Client: What chemical problem does this site on the DUF4440 domain-containing protein pose for a binder?

Consultant: It is a patch of strands and loops where aromatic and aliphatic side chains lie among charged and polar ones. A binder has to cover the greasy parts without stranding the polar groups, which give up their water when buried.

Client: The target sequence is: MPMTEKKLHEIYRTLVDGMIEKDTHAIDRVMMDGSYLTHITGYKQKKCEWLKAIEEETMKYYSVHEEFLEIIYRERTARVIARILVDARIDGYRNIWPLELTLFLVKFGKEWMISNIEAKMY

The starting design, a helical minibinder of 87 residues, is: NNENKEKVKRIKELLEKLEELIKLGEITDEIHKEVIKISDEIMELKEEIGDDDSEEVRKIRKEISEALYIAVTMRNAYRRGIPYEPQ

Predicted structure:
Amino acid sequence: MPMTEKKLHEIYRTLVDGMIEKDTHAIDRVMMDGSYLTHITGYKQKKCEWLKAIEEETMKYYSVHEEFLEIIYRERTARVIARILVDARIDGYRNIWPLELTLFLVKFGKEWMISNIEAKMY
Amino acid sequence: NNENKEKVKRIKELLEKLEELIKLGEITDEIHKEVIKISDEIMELKEEIGDDDSEEVRKIRKEISEALYIAVTMRNAYRRGIPYEPQ
């Protein structure tokens, strides 16, 4: 695996593991300030609001099963496309949510950070 | 499974009602309560169906997941005082 692809994969792992472990500090380190999660409805949830939801367990993630992962990158931009089965309790409903997450990443110096996350159902 | 066919029929009726509520541009207290009530009944019926692998049940599970995800987002916007904009 090329070095850049390995770094991008590690950021994806940090995000997913952070969701499951409620490690909002880890998620915060890999997401840009002012970033957001765009839900299938078009609702843009700010990073701070999403991390608060994780901390308060209004979004509680139990496990993530990966069915597909694709990493596409250029010199300063990248996408990580993941199709995942997410066992989560969202606003009181526990379900297996089949989500396609697209992580948009940008490079600052030698470091990659998530600039935006889009979620849709597959 | 004939027992599950009746539960699927009820879920389809509830999903149609939920979709009507989701299409509304604003969420009142009354609509919010109705969305919760419908969502809770759908989840109860889904659990009662269990592990049925029929095509009909697999299709309705997908429809349930899509509708519940939208409903949860709608409820989250309501609690934050943010306008919900359906797609």

What are your answers based on?

Consultant: The structures are all computed, and each effect on binding comes from a calculated assessment of the interface, not from an experiment. Every candidate is compared with the baseline, the best design up to that point. We begin from the starting design, which has no reliably predicted position on the target.

Client: The first candidate makes V72R and R79H, both in the binder's third helix. How does it fare?

Consultant: It ranks worse. A small hydrophobic side chain becomes long and positive, while an arginine becomes a shorter, mostly neutral histidine. Neither design has a dependable pose, so contacts cannot explain the drop.

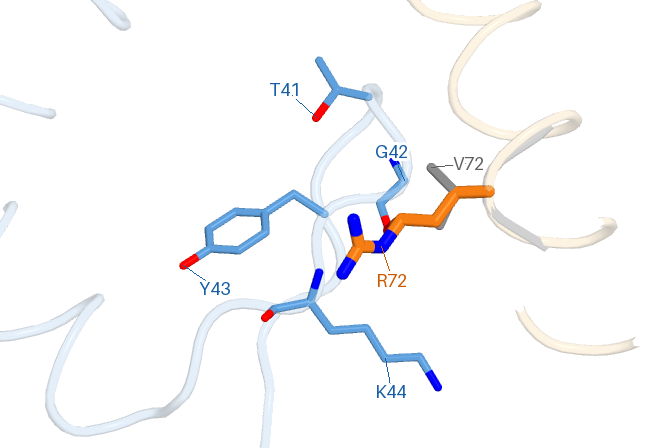
V72R near target Thr41, Gly42, Tyr43 and Lys44, with the old binder laid onto the new pose, the old side chain in gray, the new in orange and target residues in blue. Throughout, dashed lines are the polar contacts of just the one model drawn; the text goes by what most predictions agree on, which may be fewer bonds.

Client: What about S39Q in the second helix, with R75H in the third?

Consultant: This pair also ranks worse. Glutamine lengthens a small polar side chain, and histidine puts a ring in place of a flexible charge. The binder's placement stays uncertain, and the two effects cannot be separated.

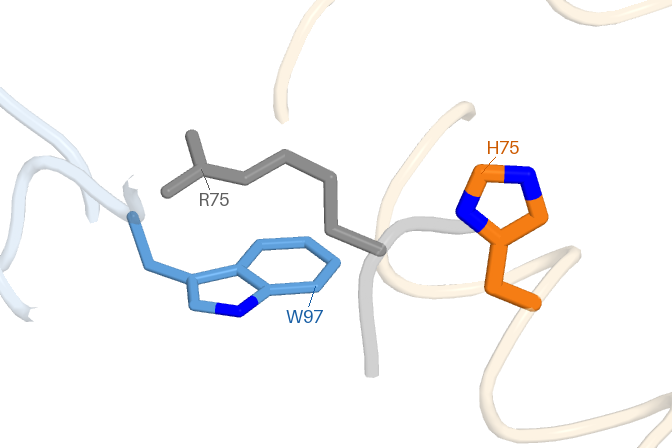
R75H near target Trp97, with the old binder laid onto the new pose.

Client: And S39F with R75E, at the same positions?

Consultant: The result ranks worse than the baseline. Position 39 gains a bulky aromatic ring and position 75 reverses its charge, but there is no trustworthy pose in which to judge either.

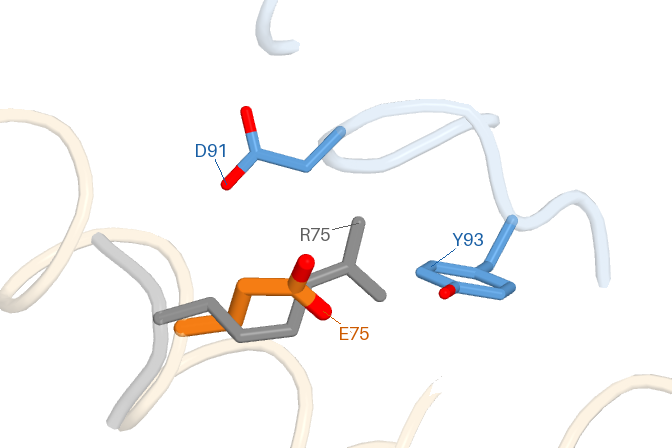
R75E with target Asp91 and Tyr93.

Client: Suppose the only substitution is D40E, in the second helix.

Consultant: That ranks worse. Glutamate keeps the negative charge and extends it by a methylene group. With the docking unresolved before and after, I cannot say why the extra length is unhelpful.

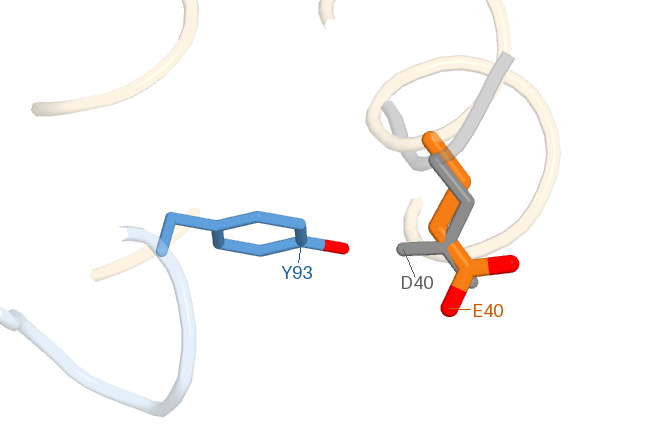
D40E beside target Tyr93.

Client: How about D40A?

Consultant: Alanine ranks worse too. It removes the carboxylate and generally suits a helix, yet the binder still finds no clear position. In this background, aspartate is preferred to both a longer acid and a small neutral residue.

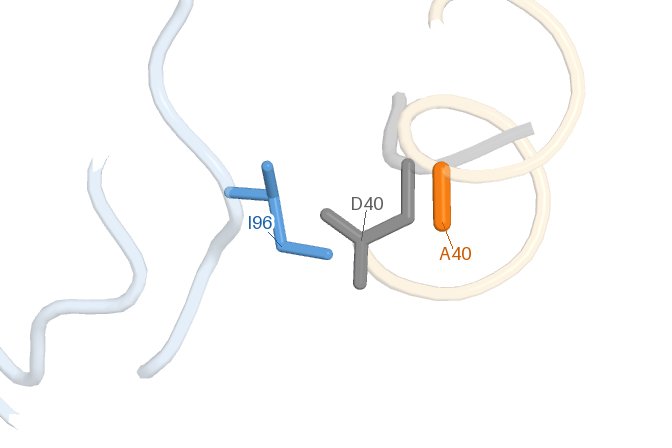
D40A near target Ile96, with the old binder laid onto the new pose.

Client: What happens with D40W plus Y69L in the third helix?

Consultant: Together they rank worse. A large indole replaces the acid, and an aliphatic side chain replaces a phenol. The added hydrophobicity brings no settled pose, so the cause is unclear and the starting design remains the baseline.

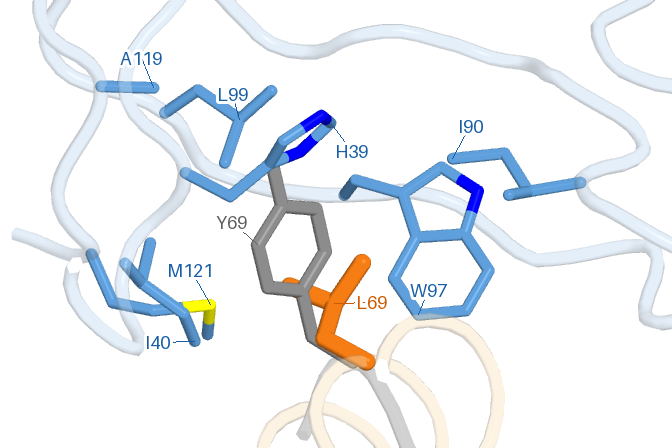
Y69L with target His39, Ile40, Ile90, Trp97, Leu99, Ala119 and Met121.

Client: And Y69E with T73V, a turn apart on the third helix?

Consultant: Here the ranking is worse again. An aromatic ring gives way to a charge, and threonine's hydroxyl to a methyl group. Both candidates that remove the binder's Tyr69 fall behind, but each carries another substitution and neither docks convincingly.

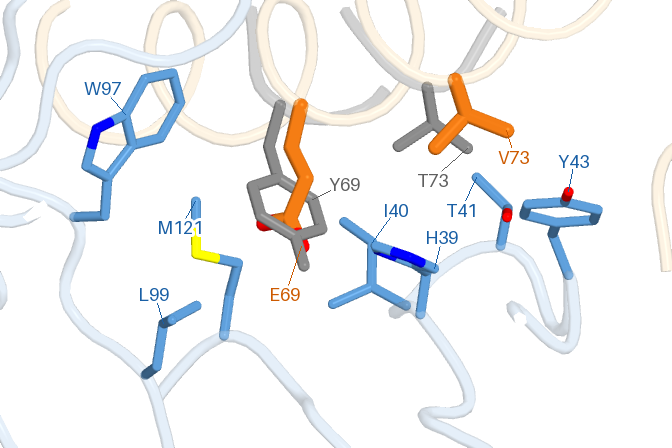
Y69E and T73V with target His39, Ile40, Thr41, Tyr43, Trp97, Leu99 and Met121.

Client: What does S65I with R75N do, both in the third helix?

Consultant: It ranks better and becomes the baseline, with both substitutions carried forward. Where the pose was uncertain, there are now contacts to read. The binder's Ile65 rests against the target's Trp97 and Met121, nonpolar partners that suit isoleucine more than serine. Its Asn75 only grazes the target's Asp91. The gain could come from the new hydrophobic contact, from removing a long arginine, or from both.

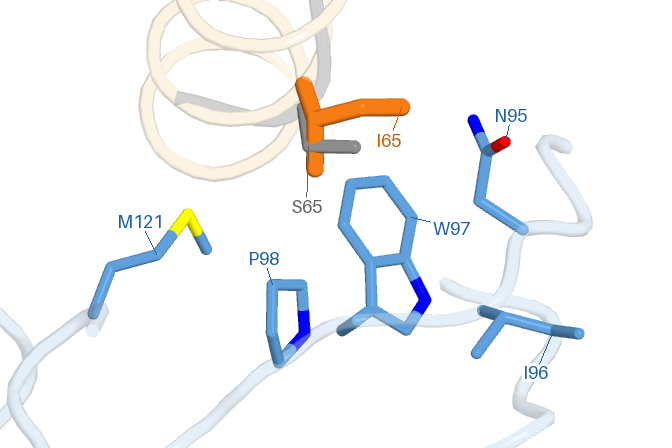
S65I with target Asn95, Ile96, Trp97, Pro98 and Met121.

Client: From that baseline, how does V72I with N75A compare?

Consultant: It ranks far worse. In the baseline, the binder's Val72 nestles against the target's Ile90, Tyr93 and Trp97, while Asn75 skims Asp91. With one side chain enlarged and the other trimmed, the model no longer places the binder reliably. This pair alone cannot tell us which is responsible.

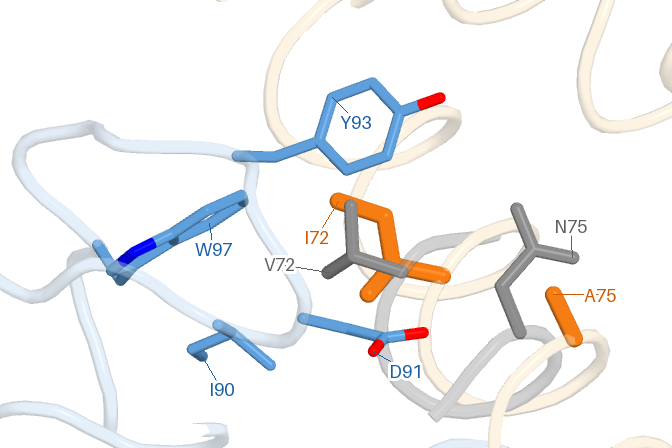
V72I and N75A with target Ile90, Asp91, Tyr93 and Trp97.

Client: Then what about V72I by itself?

Consultant: Alone, it still ranks far worse, so it is enough to cause such a drop. Valine's packing against the target's Ile90, Tyr93 and Trp97 gives way to an uncertain pose. Isoleucine is also hydrophobic and branched, and is just a carbon larger. I infer that the space is tight, and that extra bulk keeps the helix from seating.

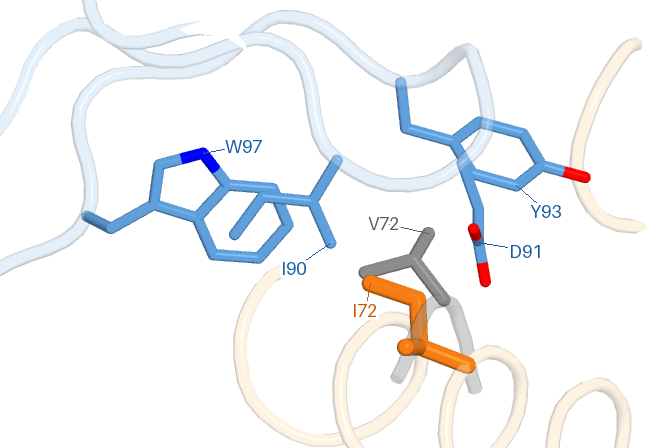
V72I with target Ile90, Asp91, Tyr93 and Trp97.

Client: How does D40M with K46L do, on the second helix?

Consultant: That combination ranks far worse. In the baseline, the binder's Asp40 hydrogen bonds to the target's Tyr93, and its Lys46 to the target's Asn95. The hydrophobic replacements cannot supply those side-chain bonds, and the defined pose disappears. Polar partners may help align this helix, although neither substitution is isolated.

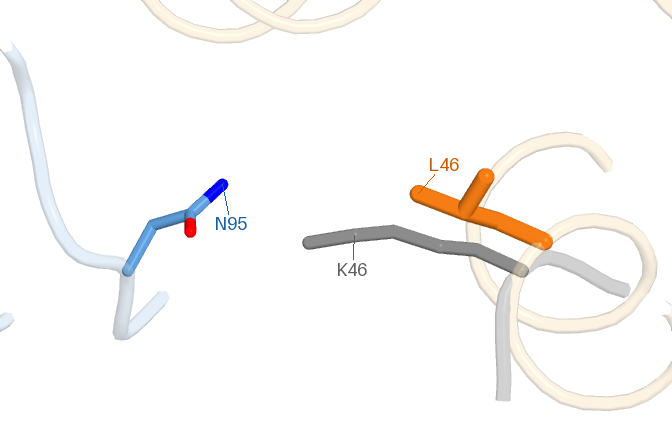
K46L beside target Asn95.

Client: What about Q87H, in the loop at the binder's C-terminus?

Consultant: It ranks about the same and is not kept. The binder's Gln87 makes a backbone-to-backbone hydrogen bond with the target's Thr41 and lies against Gly42, whereas histidine only brushes Gly42. Since losing those contacts changes so little, the tail probably contributes little to predicted binding.

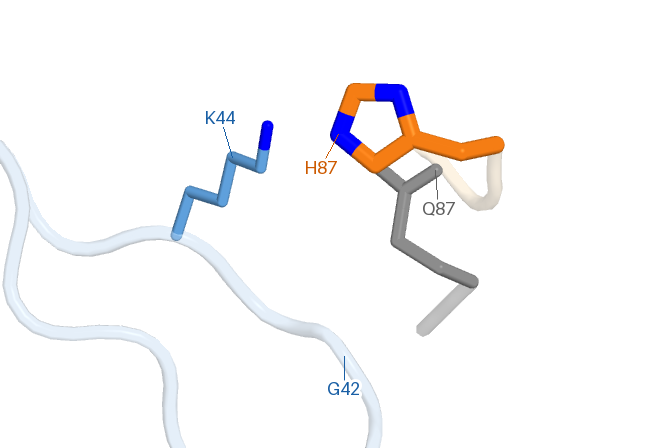
Q87H near target Gly42 and Lys44, with the old binder laid onto the new pose.

Client: And N75A on its own?

Consultant: This one ranks far better, and it is the new baseline. Asparagine made only glancing contact with the target's Asp91, while alanine packs against the target's Tyr93. The pose shifts as well, giving that tyrosine different binder partners. His32 now hydrogen bonds to it and packs against it, and Val35 joins the packing. Lost in exchange are its hydrogen bonds with Asp40 and the Ile36 backbone, and its contact with Met43.

My inference is that a small nonpolar side chain lets the ring settle between the second and third helices. The result also points to V72I as the liability in the earlier pairing, which shows how a helpful substitution can be masked by its companion.

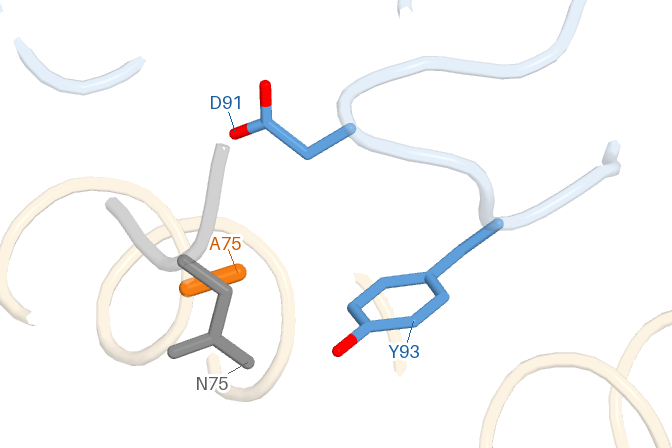
N75A with target Asp91 and Tyr93.

Client: With Ala75 in place, what does R79M do, a turn further along the helix?

Consultant: The candidate ranks far worse. The binder's Arg79 forms a salt bridge with the target's Asp91. Methionine is also long and flexible but has no charge, and with it the pose becomes unreliable. That suggests the position needs a positive partner for the aspartate, and that length alone is insufficient.

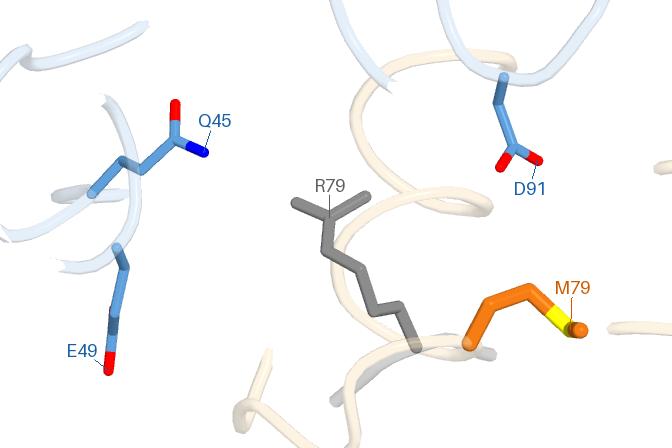
R79M with target Gln45, Glu49 and Asp91.

Client: How about V72T together with R79L?

Consultant: Far worse is how that pair ranks. The binder's Val72 now sits against the target's Ile40, Ile90, Tyr93 and Trp97, and threonine, though similar in shape, would bring a hydroxyl into that greasy cluster. Leucine cannot replace Arg79's salt bridge to Asp91. No dependable pose survives, but since removing that arginine is already costly, threonine's share is unknown.

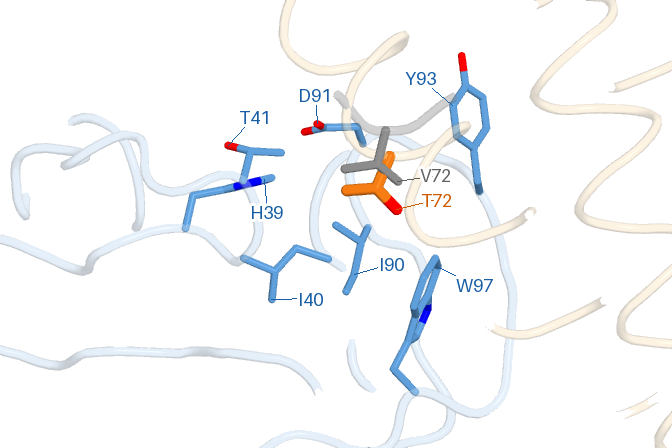
V72T with target His39, Ile40, Thr41, Ile90, Asp91, Tyr93 and Trp97, with the variant laid onto the earlier design's pose.

Client: And I22G, in the first helix?

Consultant: It ranks far worse. The binder's Ile22 has no consistent contact with the target, so lost interface contacts do not explain why the pose becomes uncertain. Glycine removes a hydrophobic side chain and tends to destabilize helices, so it may loosen the bundle that positions the binding face.

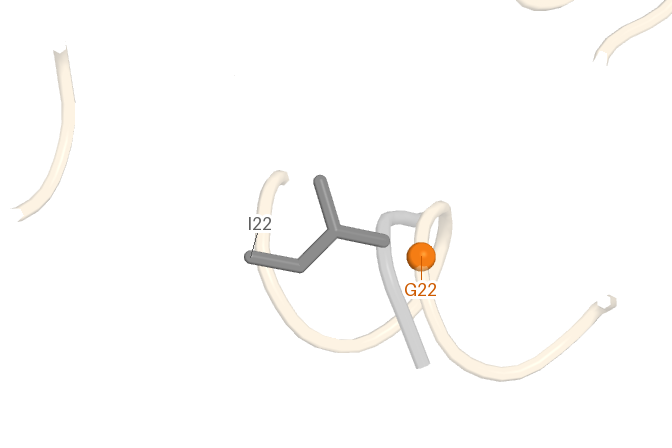
I22G, with the variant laid onto the earlier design's pose and no target residue close enough to be drawn.

Client: Which design comes out best overall?

Consultant: The one carrying S65I and R75A relative to the start, with the alanine reached by way of asparagine. It ranks far better than the starting design and has a confidently predicted interface, though whether it really binds is unknown.

Its sequence is: NNENKEKVKRIKELLEKLEELIKLGEITDEIHKEVIKISDEIMELKEEIGDDDSEEVRKIRKEIIEALYIAVTMANAYRRGIPYEPQ

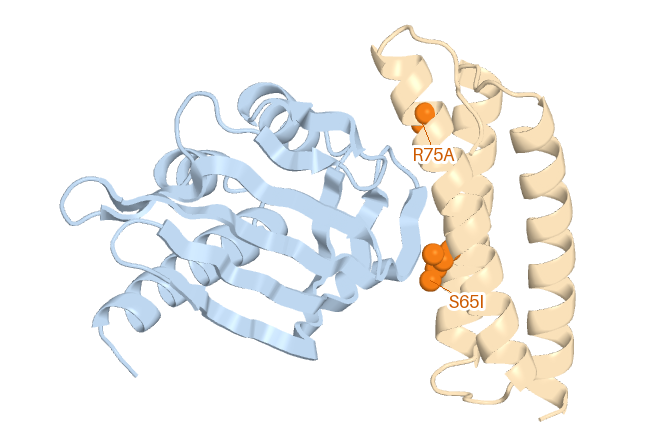
The whole final complex, with the target in pale blue, the binder in pale orange and the side chains that differ from the start as orange spheres.

Client: So what does this target want from a binder?

Consultant: The predictions favor a close fit around the target's Tyr93. The binder's His32, Val35, Ile36 and Ser39 line it from the second helix, and Ala71, Val72 and Ala75 from the third. Position 75 does best small and nonpolar, and position 72 as valine. Nearby hydrophobic side chains extend the contact: binder Ile65 meets target Pro98 and Met121, Leu68 meets Asn95 and Trp97, and Tyr69 meets Ile40 and Met121. Many of these positions are never varied alone, so their roles rest on the modelled structure.

Around that core, the predictions favor matched polar groups. Binder Arg79 pairs with target Asp91, Asp40 with Arg89, and Lys46 with Asn95, with the clearest evidence for the arginine. The binder's Glu47 lies near the target's Asp87, a possible repulsion that remains untested. They disfavor extra bulk at position 72, loss of the charge at 79, hydrophobic replacement of 40 and 46 together, and glycine at 22, even though that position lies away from the target.